# Tuning a minibinder against a DUF72 protein

The target is a DUF72 domain-containing protein from Rhodoferax sp. TS-BS-61-7, and the sequence used may be just one domain of it.

Target sequence: MTVAQGTVLYRGTWLAPGRKFPDGSWFTPIFDKAVQYVGHTKYGLTPNQLESSIPFIFKTQVRREATFIVLEQSHIAAFERAYHPRAWQHEWLPEDIGKAIAMLPDSEGVVGFYRPVTEEYFFYDPSAEIDLVGKWEGMEALTELARVQPAEFE

The binder is a helical minibinder of 71 residues.

Starting design: MSLSDKNYTKADQQAFGVVLGLKQQLKDDPNDKEARKELKEAAKKVKKDVKEGKIKEMPENIEKLVDKIIK

The predicted pose of the binder on its target:
């Protein structure tokens, strides 16, 4: 799967004030999904990380045409068969699956993978492949998170 | 630096983020009884902190959500 230069991707996260580049490897083309991850990222943070952090939504662009492996259930099954003892004992994280797929013979020139179920791109090295073009920092990010909360939610 | 950022400390933003994050968590898992209890407690604390002046003000959209959670 080839993704064009200039393709816009977003990431919602929590970081120290004034951060210029997103953390992590997961990006989505769907703005409201990235906004919702501002609410979810709290789960993955320790209390110390949260205490030193404020919310961000980053807007990025793919720096140059990039090739991704489309992550399908067959790739997950092949990984489980090939990497059986470790996979048996632990929950599969998407980045572990991506690393295993990158070791496959057809992975040359691949910069990451795409999960169609979640509509997310994983980058092995985001700093090599994306440019920052904008951000919502602090209260701007919280305003967007409040906007995507349904009024009908109890 | 935006004007809205000048009125809110890092601690204010984190307090609002806890409320909004727990609300999102309950949207994703409505059966999380611990998160529901924590959400009410967090919302009450934010409103108390605003009343006592520890938080200068609450944005209107967040205030509406907080009031709904407490009610």
């Amino acid at each position: 799967m080839t993704v064009a230069q200039g393709t816009v991707l977003y990431r919602g996260t929590w970081l120290a004030p004034g951060r210029k580049f997103p953390d992590g490897s997961w990006f989505t083309p769907i703005f409201d999904k990235a906004v919702q991850y501002v609410g979810h990222t709290k789960y993955g943070l320790t209390p110390n990380q949260l205490e030193s952090s404020i919310p961000f939504i980053f807007k990025t662009q793919v720096r140059r045409e990039a090739t991704f492996i489309v992550l399908e259930q067959s790739h997950i099954a092949a990984f489980e068969r090939a990497y059986h003892p470790r996979a048996w004992q632990h929950e599969w994280l998407p980045e572990d699956i991506g690393k295993a797929i990158a070791m496959l013979p057809d992975s040359e020139g691949v910069v990451g993978f795409y999960r169609p179920v979640t509509e997310e791109y994983f980058f092995y090295d985001p700093s090599a492949e994306i440019d920052l073009v904008g951000k919502w920092e602090g209260m701007e990010a919280l305003t967007e998170l409040a906007r995507v909360q349904p009024a009908e939610f109890e | 630096m935006s004007l809205s950022d000048k009125n809110y400390t890092k601690a204010d933003q984190q307090a609002f983020g806890v409320v909004l994050g727990l609300k999102q968590q309950l949207k994703d898992d409505p059966n999380d009884k611990e998160a529901r209890k924590e959400l009410k407690e967090a919302a009450k604390k934010v409103k108390k902190d605003v009343k006592e002046g520890k938080i200068k003000e609450m944005p209107e959209n967040i205030e509406k959500l907080v009031d709904k959670i407490i009610k």

The site includes the target's helical stretch from Gln36 to Tyr43, the segment from Leu50 to Pro55, and a helix and tail running from Met139 to Glu154. All structures and binding effects described here are computed, not measured. Every mutation is in the binder, and each variant is made from, and compared with, the best design so far.

## 1. L20K

Leu20, in the binder's first helix, rests against the target's Leu142, Leu145 and Ala146. What happens with lysine there?

The variant is predicted to bind far more weakly, and no reliable bound arrangement emerges. The likely reason is that lysine brings a charge into a nonpolar patch, where it loses water without finding a partner.

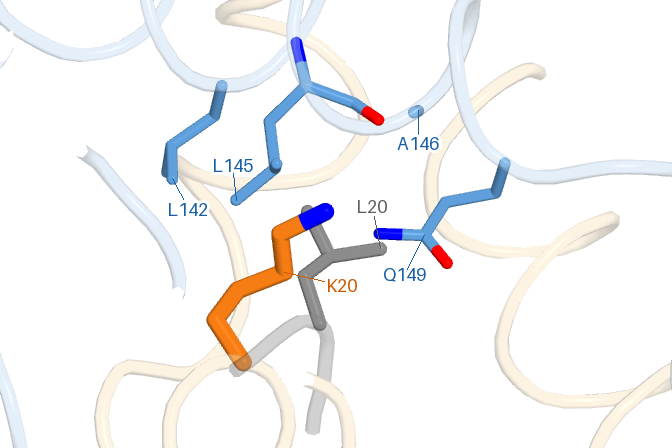
L20K is laid onto the earlier pose near Leu142, Leu145 and Ala146, with the old side chain gray, the new one orange and target residues blue. The close-ups each come from a single predicted structure, whose polar contacts are dashed; a bond that most other predictions lack is treated as absent in the text.

## 2. K10V

Lys10, early in the first helix, lies against the target's Ser52 and Ile54. How does valine compare?

It brings a predicted gain, and K10V is carried forward. Val10 keeps the Ile54 contact, and a compact hydrocarbon probably suits that neighbor better than a flexible, charged chain.

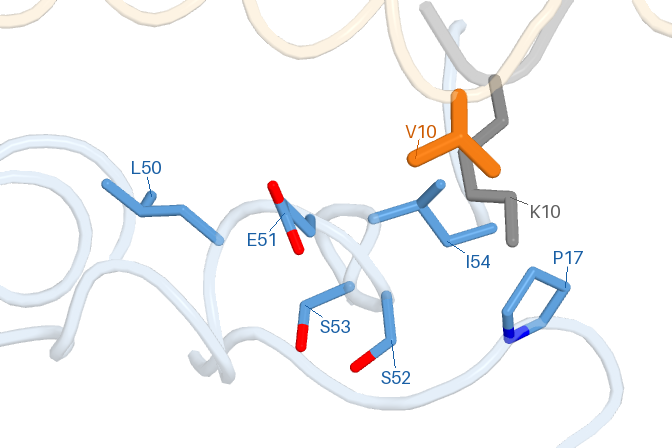
K10V is shown with the target's Ser52, Ser53 and Ile54.

## 3. Q13F

One turn along, Gln13 touches the target's Ile54, Gly138, Met139 and Leu142. What does an aromatic ring do here?

Predicted binding weakens. Phe13 reaches the target's Pro55 but gives up Leu142, suggesting that the rigid ring fits this space less well despite the nonpolar surroundings.

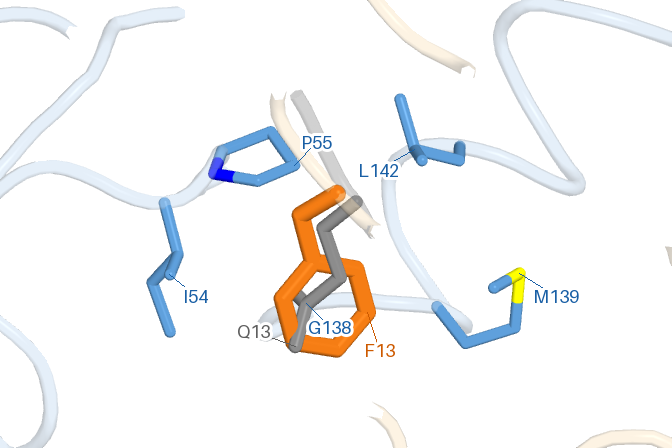
Q13F is shown with the target's Ile54, Pro55, Met139 and Leu142.

## 4. D5M

Asp5, in the binder's opening loop, only grazes the target's Glu137 and Met139. Does methionine make a difference?

Predicted binding is essentially unchanged, so Asp5 stays. Met5 does settle against Met139, but a contact from a presumably mobile loop may be worth little.

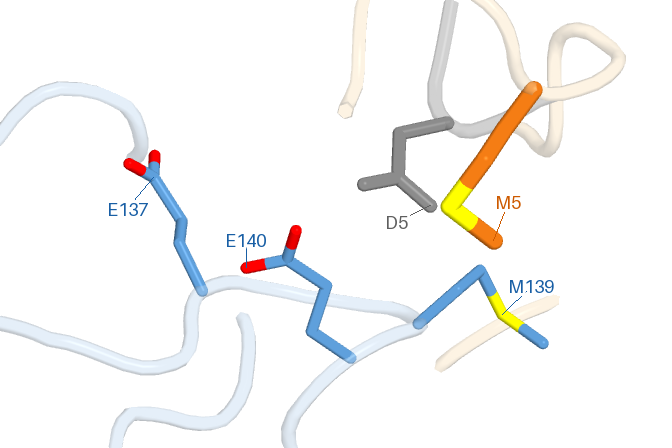
D5M is shown with the target's Glu137, Met139 and Glu140.

## 5. L20R

Besides touching the target's Leu142, Leu145 and Ala146, Leu20 now hydrogen-bonds to Gln149 through its backbone. How does arginine fare?

The predicted loss is large, and the binder cannot be placed with any certainty. As with lysine, burying a charge among nonpolar side chains is the probable cost.

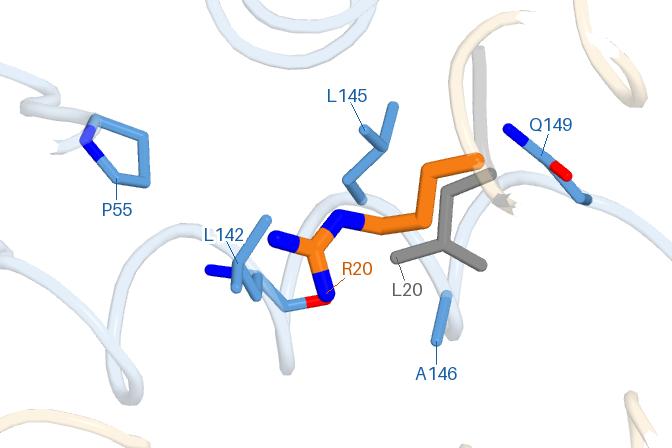
L20R is laid onto the earlier pose near the target's Leu142, Leu145 and Ala146.

## 6. Q14H

Gln14, in the first helix, hydrogen-bonds to the backbone of the target's Leu50 and Ser53 and leans on Leu50 and Glu51. What follows from a switch to histidine?

This variant is predicted to bind more weakly. His14 retains only the Leu50 contact. Its ring seems unable either to reproduce the hydrogen bonds or to compensate by packing.

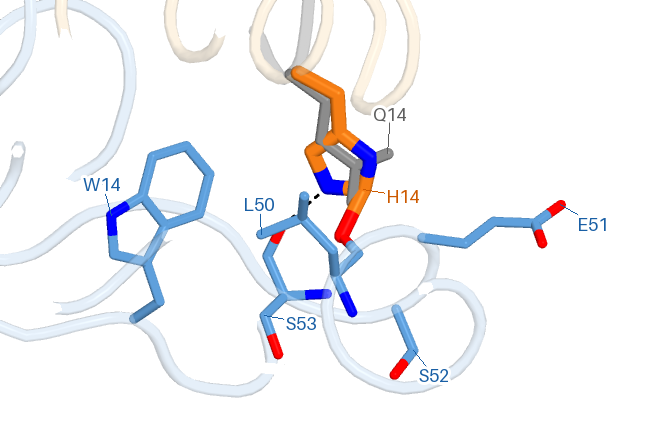
Q14H is shown with the target's Leu50, Glu51 and Ser53.

## 7. L65A

Leu65, in the third helix, meets the target's Ala146. What comes of trimming it to alanine?

The prediction hardly moves, and leucine stays. Ala65 has no lasting contact with the target, while the binder's Gln24 picks up Gly39 and Gln149. Either the leucine contact is minor or these additions offset its loss.

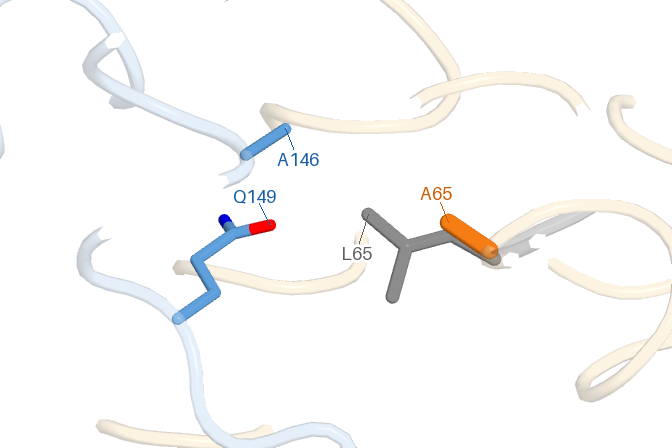
L65A is shown with the target's Ala146 and Gln149.

## 8. S2P and Y8V

In the opening loop, Ser2 makes no regular target contact and Tyr8 lies against the target's Met139. What do proline and valine do together?

The pair gives a predicted loss. Pro2 stays clear of the target and Val8 still touches Met139. Valine may cover it less fully, or proline may constrain the loop, but the effects cannot be separated.

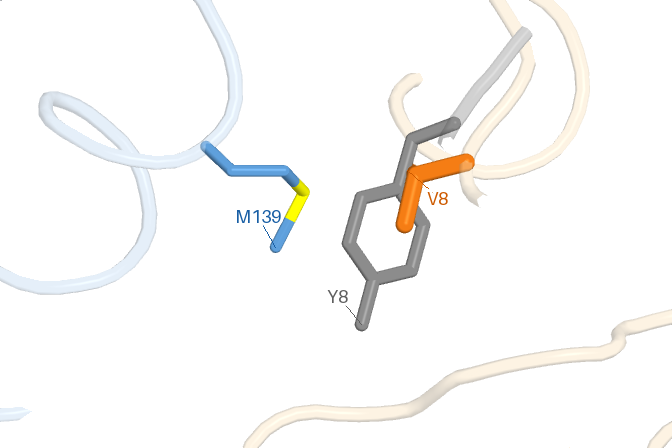
Y8V is shown with the target's Met139.

## 9. G17L

Gly17, in the first helix, lightly brushes the target's Trp14, Lys42 and Leu142. How does adding a leucine side chain affect the fit?

Binding is predicted to be weaker, although Leu17 contacts the target's Trp14, Val38 and Leu142. The helix probably sits so close here that added bulk disturbs its seating.

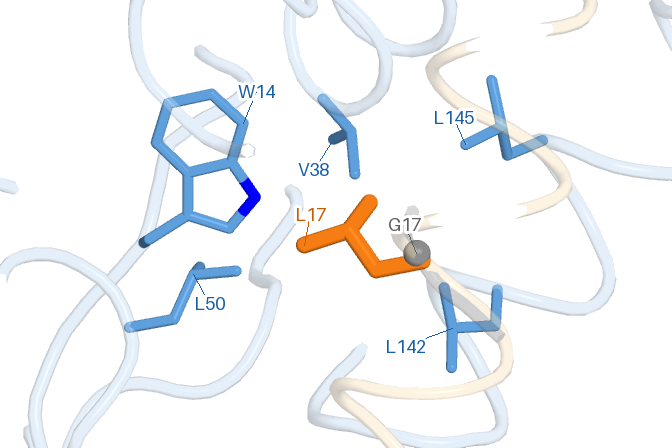
G17L is shown with the target's Trp14, Val38 and Leu142.

## 10. V10K and K23F

Val10 touches the target's Ile54, and Lys23, later in the same helix, touches Gln149. What if lysine returns at 10 while phenylalanine enters at 23?

The result is a large predicted loss. Lys10 still meets Ile54 and Phe23 adds the target's Phe153, but the binder's Phe16 loses Leu142 and Leu20 loses its backbone bond to Gln149. Undoing K10V probably contributes, while the ring's share is unknown.

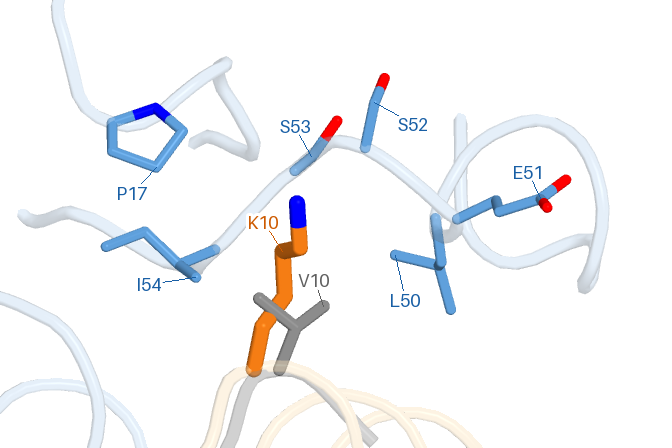
V10K is shown with the target's Ser52, Ser53 and Ile54.

## 11. Q25K and L65I

Gln25, in the first helix, just skims the target's Tyr43, and Leu65 rests on Ala146. How do lysine at 25 and isoleucine at 65 perform?

This variant is predicted to bind more tightly, and both mutations are kept. Lys25 has no persistent target contact, whereas Ile65 touches both Ala146 and Gln149. That broader packing is a plausible cause, but neither mutation is tested alone.

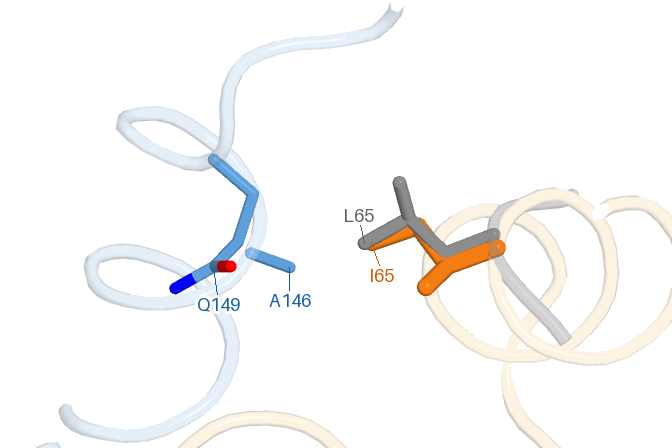
L65I is shown with the target's Ala146 and Gln149.

## 12. V18K

Val18, in the first helix, has no consistent contact with the target at this stage. Does lysine change anything?

Predicted binding stays about level, and valine remains. Lys18 only grazes the target's Lys42 and Tyr43, so its charge can probably stay in water.

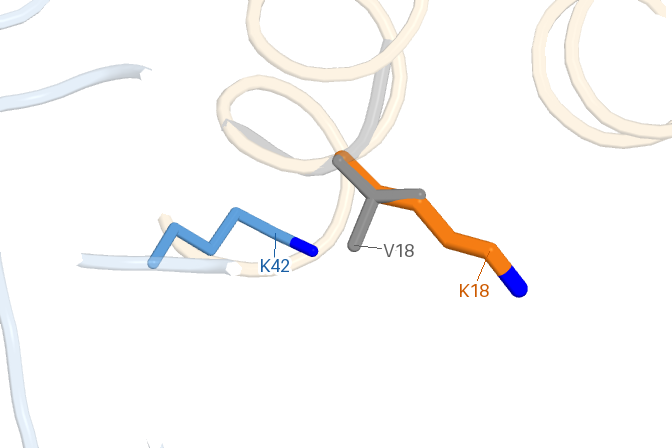
V18K is shown with the target's Lys42.

## 13. Q14L and K23L

Gln14 hydrogen-bonds to the backbone of the target's Leu50, Glu51 and Ser53. Lys23 lies along Gln149 and Phe153 and bonds to the backbone of Pro150. What happens when both become leucine?

There is no clear predicted change, and neither is kept. Leu14 sits against Leu50 and Glu51, and Leu23 against Gln149 and Phe153. The binder's Gln24 and Lys27 form new hydrogen bonds to the target's Gln149 and Val148, respectively. Packing and new bonds may replace those lost, or the two mutations may cancel.

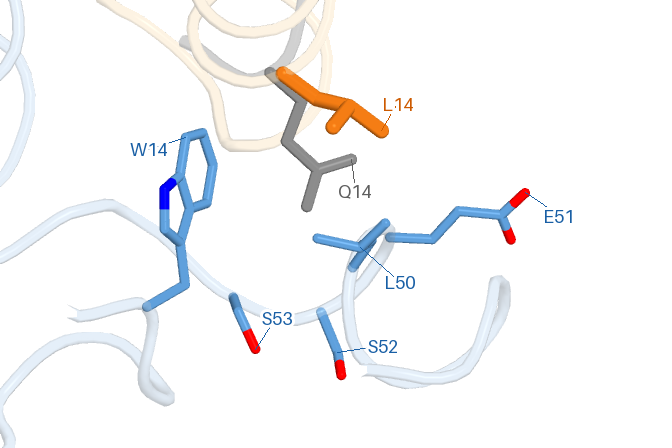
Q14L is shown with the target's Leu50, Glu51 and Ser53.

## 14. K23T

Lys23 still contacts the target's Gln149, Phe153 and Pro150 backbone. How does the shorter threonine compare?

Tighter binding is predicted, and K23T joins the best design so far. Thr23 hydrogen-bonds to Gln149 and nestles against Gln149, Pro150 and Phe153. The binder's Gln24 gains contacts with Leu145 and the Val148 backbone, and its Arg36 forms a salt bridge with Glu152. A small side chain with both a hydroxyl and a methyl group may let the target's tail settle more snugly.

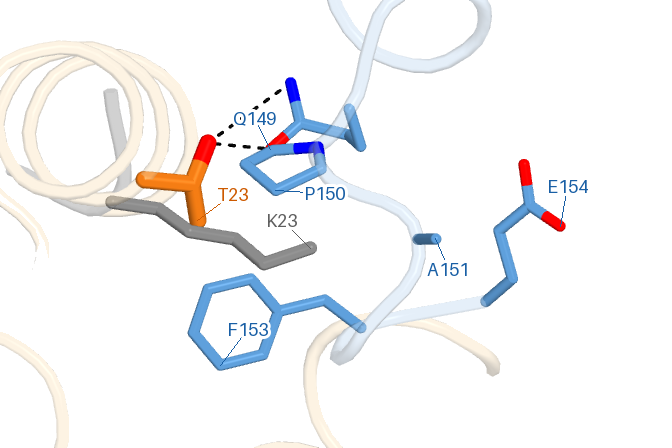
K23T is shown with the target's Gln149, Pro150 and Phe153.

## 15. L22I

Leu22, in the first helix, touches the target's Tyr43 and hydrogen-bonds to it through its own backbone. Does switching to isoleucine matter?

The two come out about even in predicted binding, so leucine stays. Ile22 lets go of Tyr43, while the binder's Lys68 gains a bond to the Glu154 backbone. The Tyr43 contact appears dispensable or easily offset.

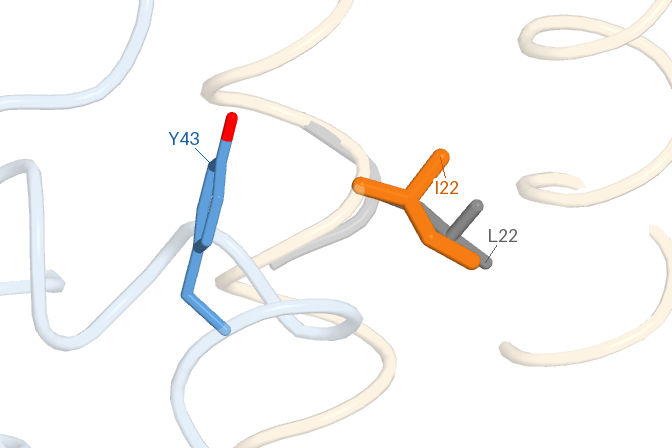
L22I is shown with the target's Tyr43.

## 16. G17A

Gly17 remains in light contact with the target's Trp14, Lys42 and Leu142. What does a single added methyl group do?

It causes a predicted loss. Ala17 touches Trp14, but the binder's Thr23 loses Pro150, and its Gln24 trades Leu145 and Val148 for Gln36 and His40. Taken with G17L, this suggests that glycine allows a close approach that even a small side chain disturbs.

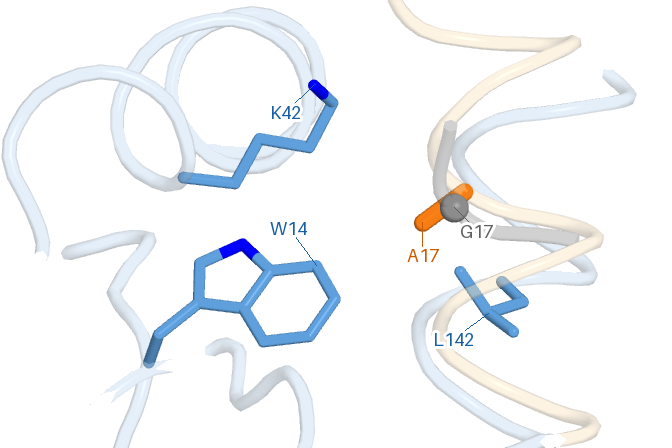
G17A is shown with the target's Trp14, Lys42 and Leu142.

## 17. I65K

Ile65 sits against the target's Ala146 and Gln149. What is the effect of lysine?

The variant is predicted to bind more weakly. Lys65 keeps Ala146 and bonds to the Pro150 backbone, but the binder's Gln13 and Phe16 lose Leu142, and Thr23 loses Pro150. The long, charged chain may shift the binder at the expense of packing elsewhere.

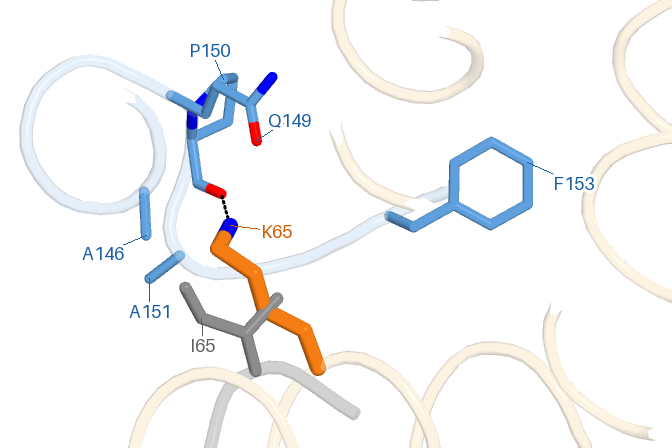
I65K is shown with the target's Ala146, Gln149 and Pro150.

## 18. F16Q

Phe16, in the first helix, covers the target's Met139 and Leu142. How does glutamine do in its place?

Predicted binding falls sharply. Gln16 holds only Met139, and the binder's Gln13 also loses Leu142. A polar amide is probably a poor substitute for a broad ring on this hydrophobic surface.

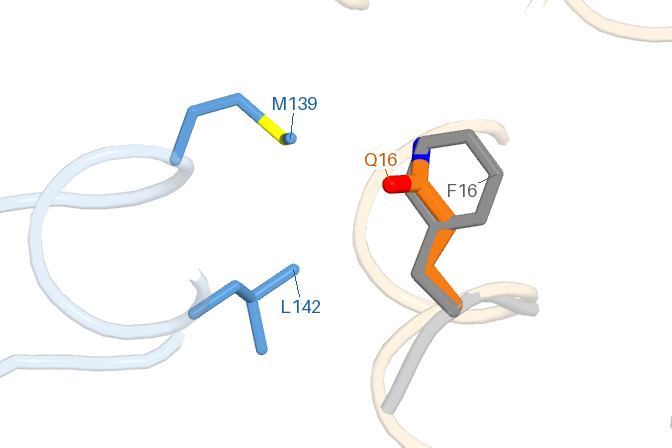
F16Q is shown with the target's Met139 and Leu142.

## 19. I65G

What happens if Ile65, which contacts the target's Ala146 and Gln149, becomes glycine?

Much weaker binding is predicted. Gly65 merely brushes Ala151, and the same Leu142 and Pro150 contacts disappear as with I65K. Because alanine is tolerated here in an earlier design, lost bulk may not be the whole explanation. Glycine could also loosen the third helix.

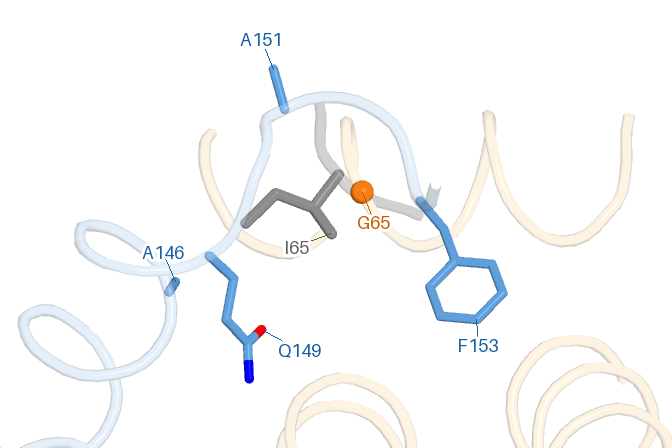
I65G is shown with the target's Ala146, Gln149 and Ala151.

## The best design and what the target favors

The best design overall is variant 14, carrying K10V, K23T, Q25K and L65I. It is predicted to bind far more tightly than the starting design, with a confidently modelled interface.

Final design: MSLSDKNYTVADQQAFGVVLGLTQKLKDDPNDKEARKELKEAAKKVKKDVKEGKIKEMPENIEKIVDKIIK

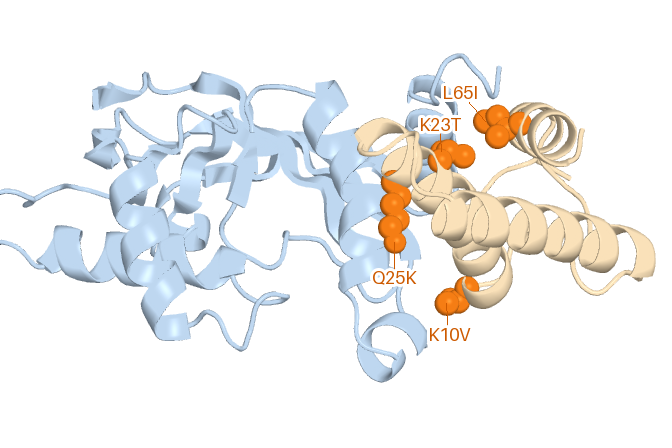
The final complex shows the target in pale blue and the binder in pale orange, with side chains that differ from the start as orange spheres.

The predictions favor a hydrophobic center, with the binder's Phe16 and Leu20 covering the target's Met139, Leu142, Leu145 and Ala146. A polar amide at 16 or a positive charge at 20 brings a large predicted loss. Between them, position 17 does best as glycine, since added contacts there do not improve the predicted fit.

Around this center, the predictions favor a compact nonpolar valine at 10 against the target's Ile54, and a small hydrogen-bonding threonine at 23 against Gln149, Pro150 and Phe153. They prefer glutamine to phenylalanine at 13 and to histidine at 14, although leucine at 14 is tolerated alongside K23L. At 65 they favor isoleucine over lysine and especially over glycine. The substitutions tried at 5, 18 and 22 make little predicted difference, so those positions look like the freer ones.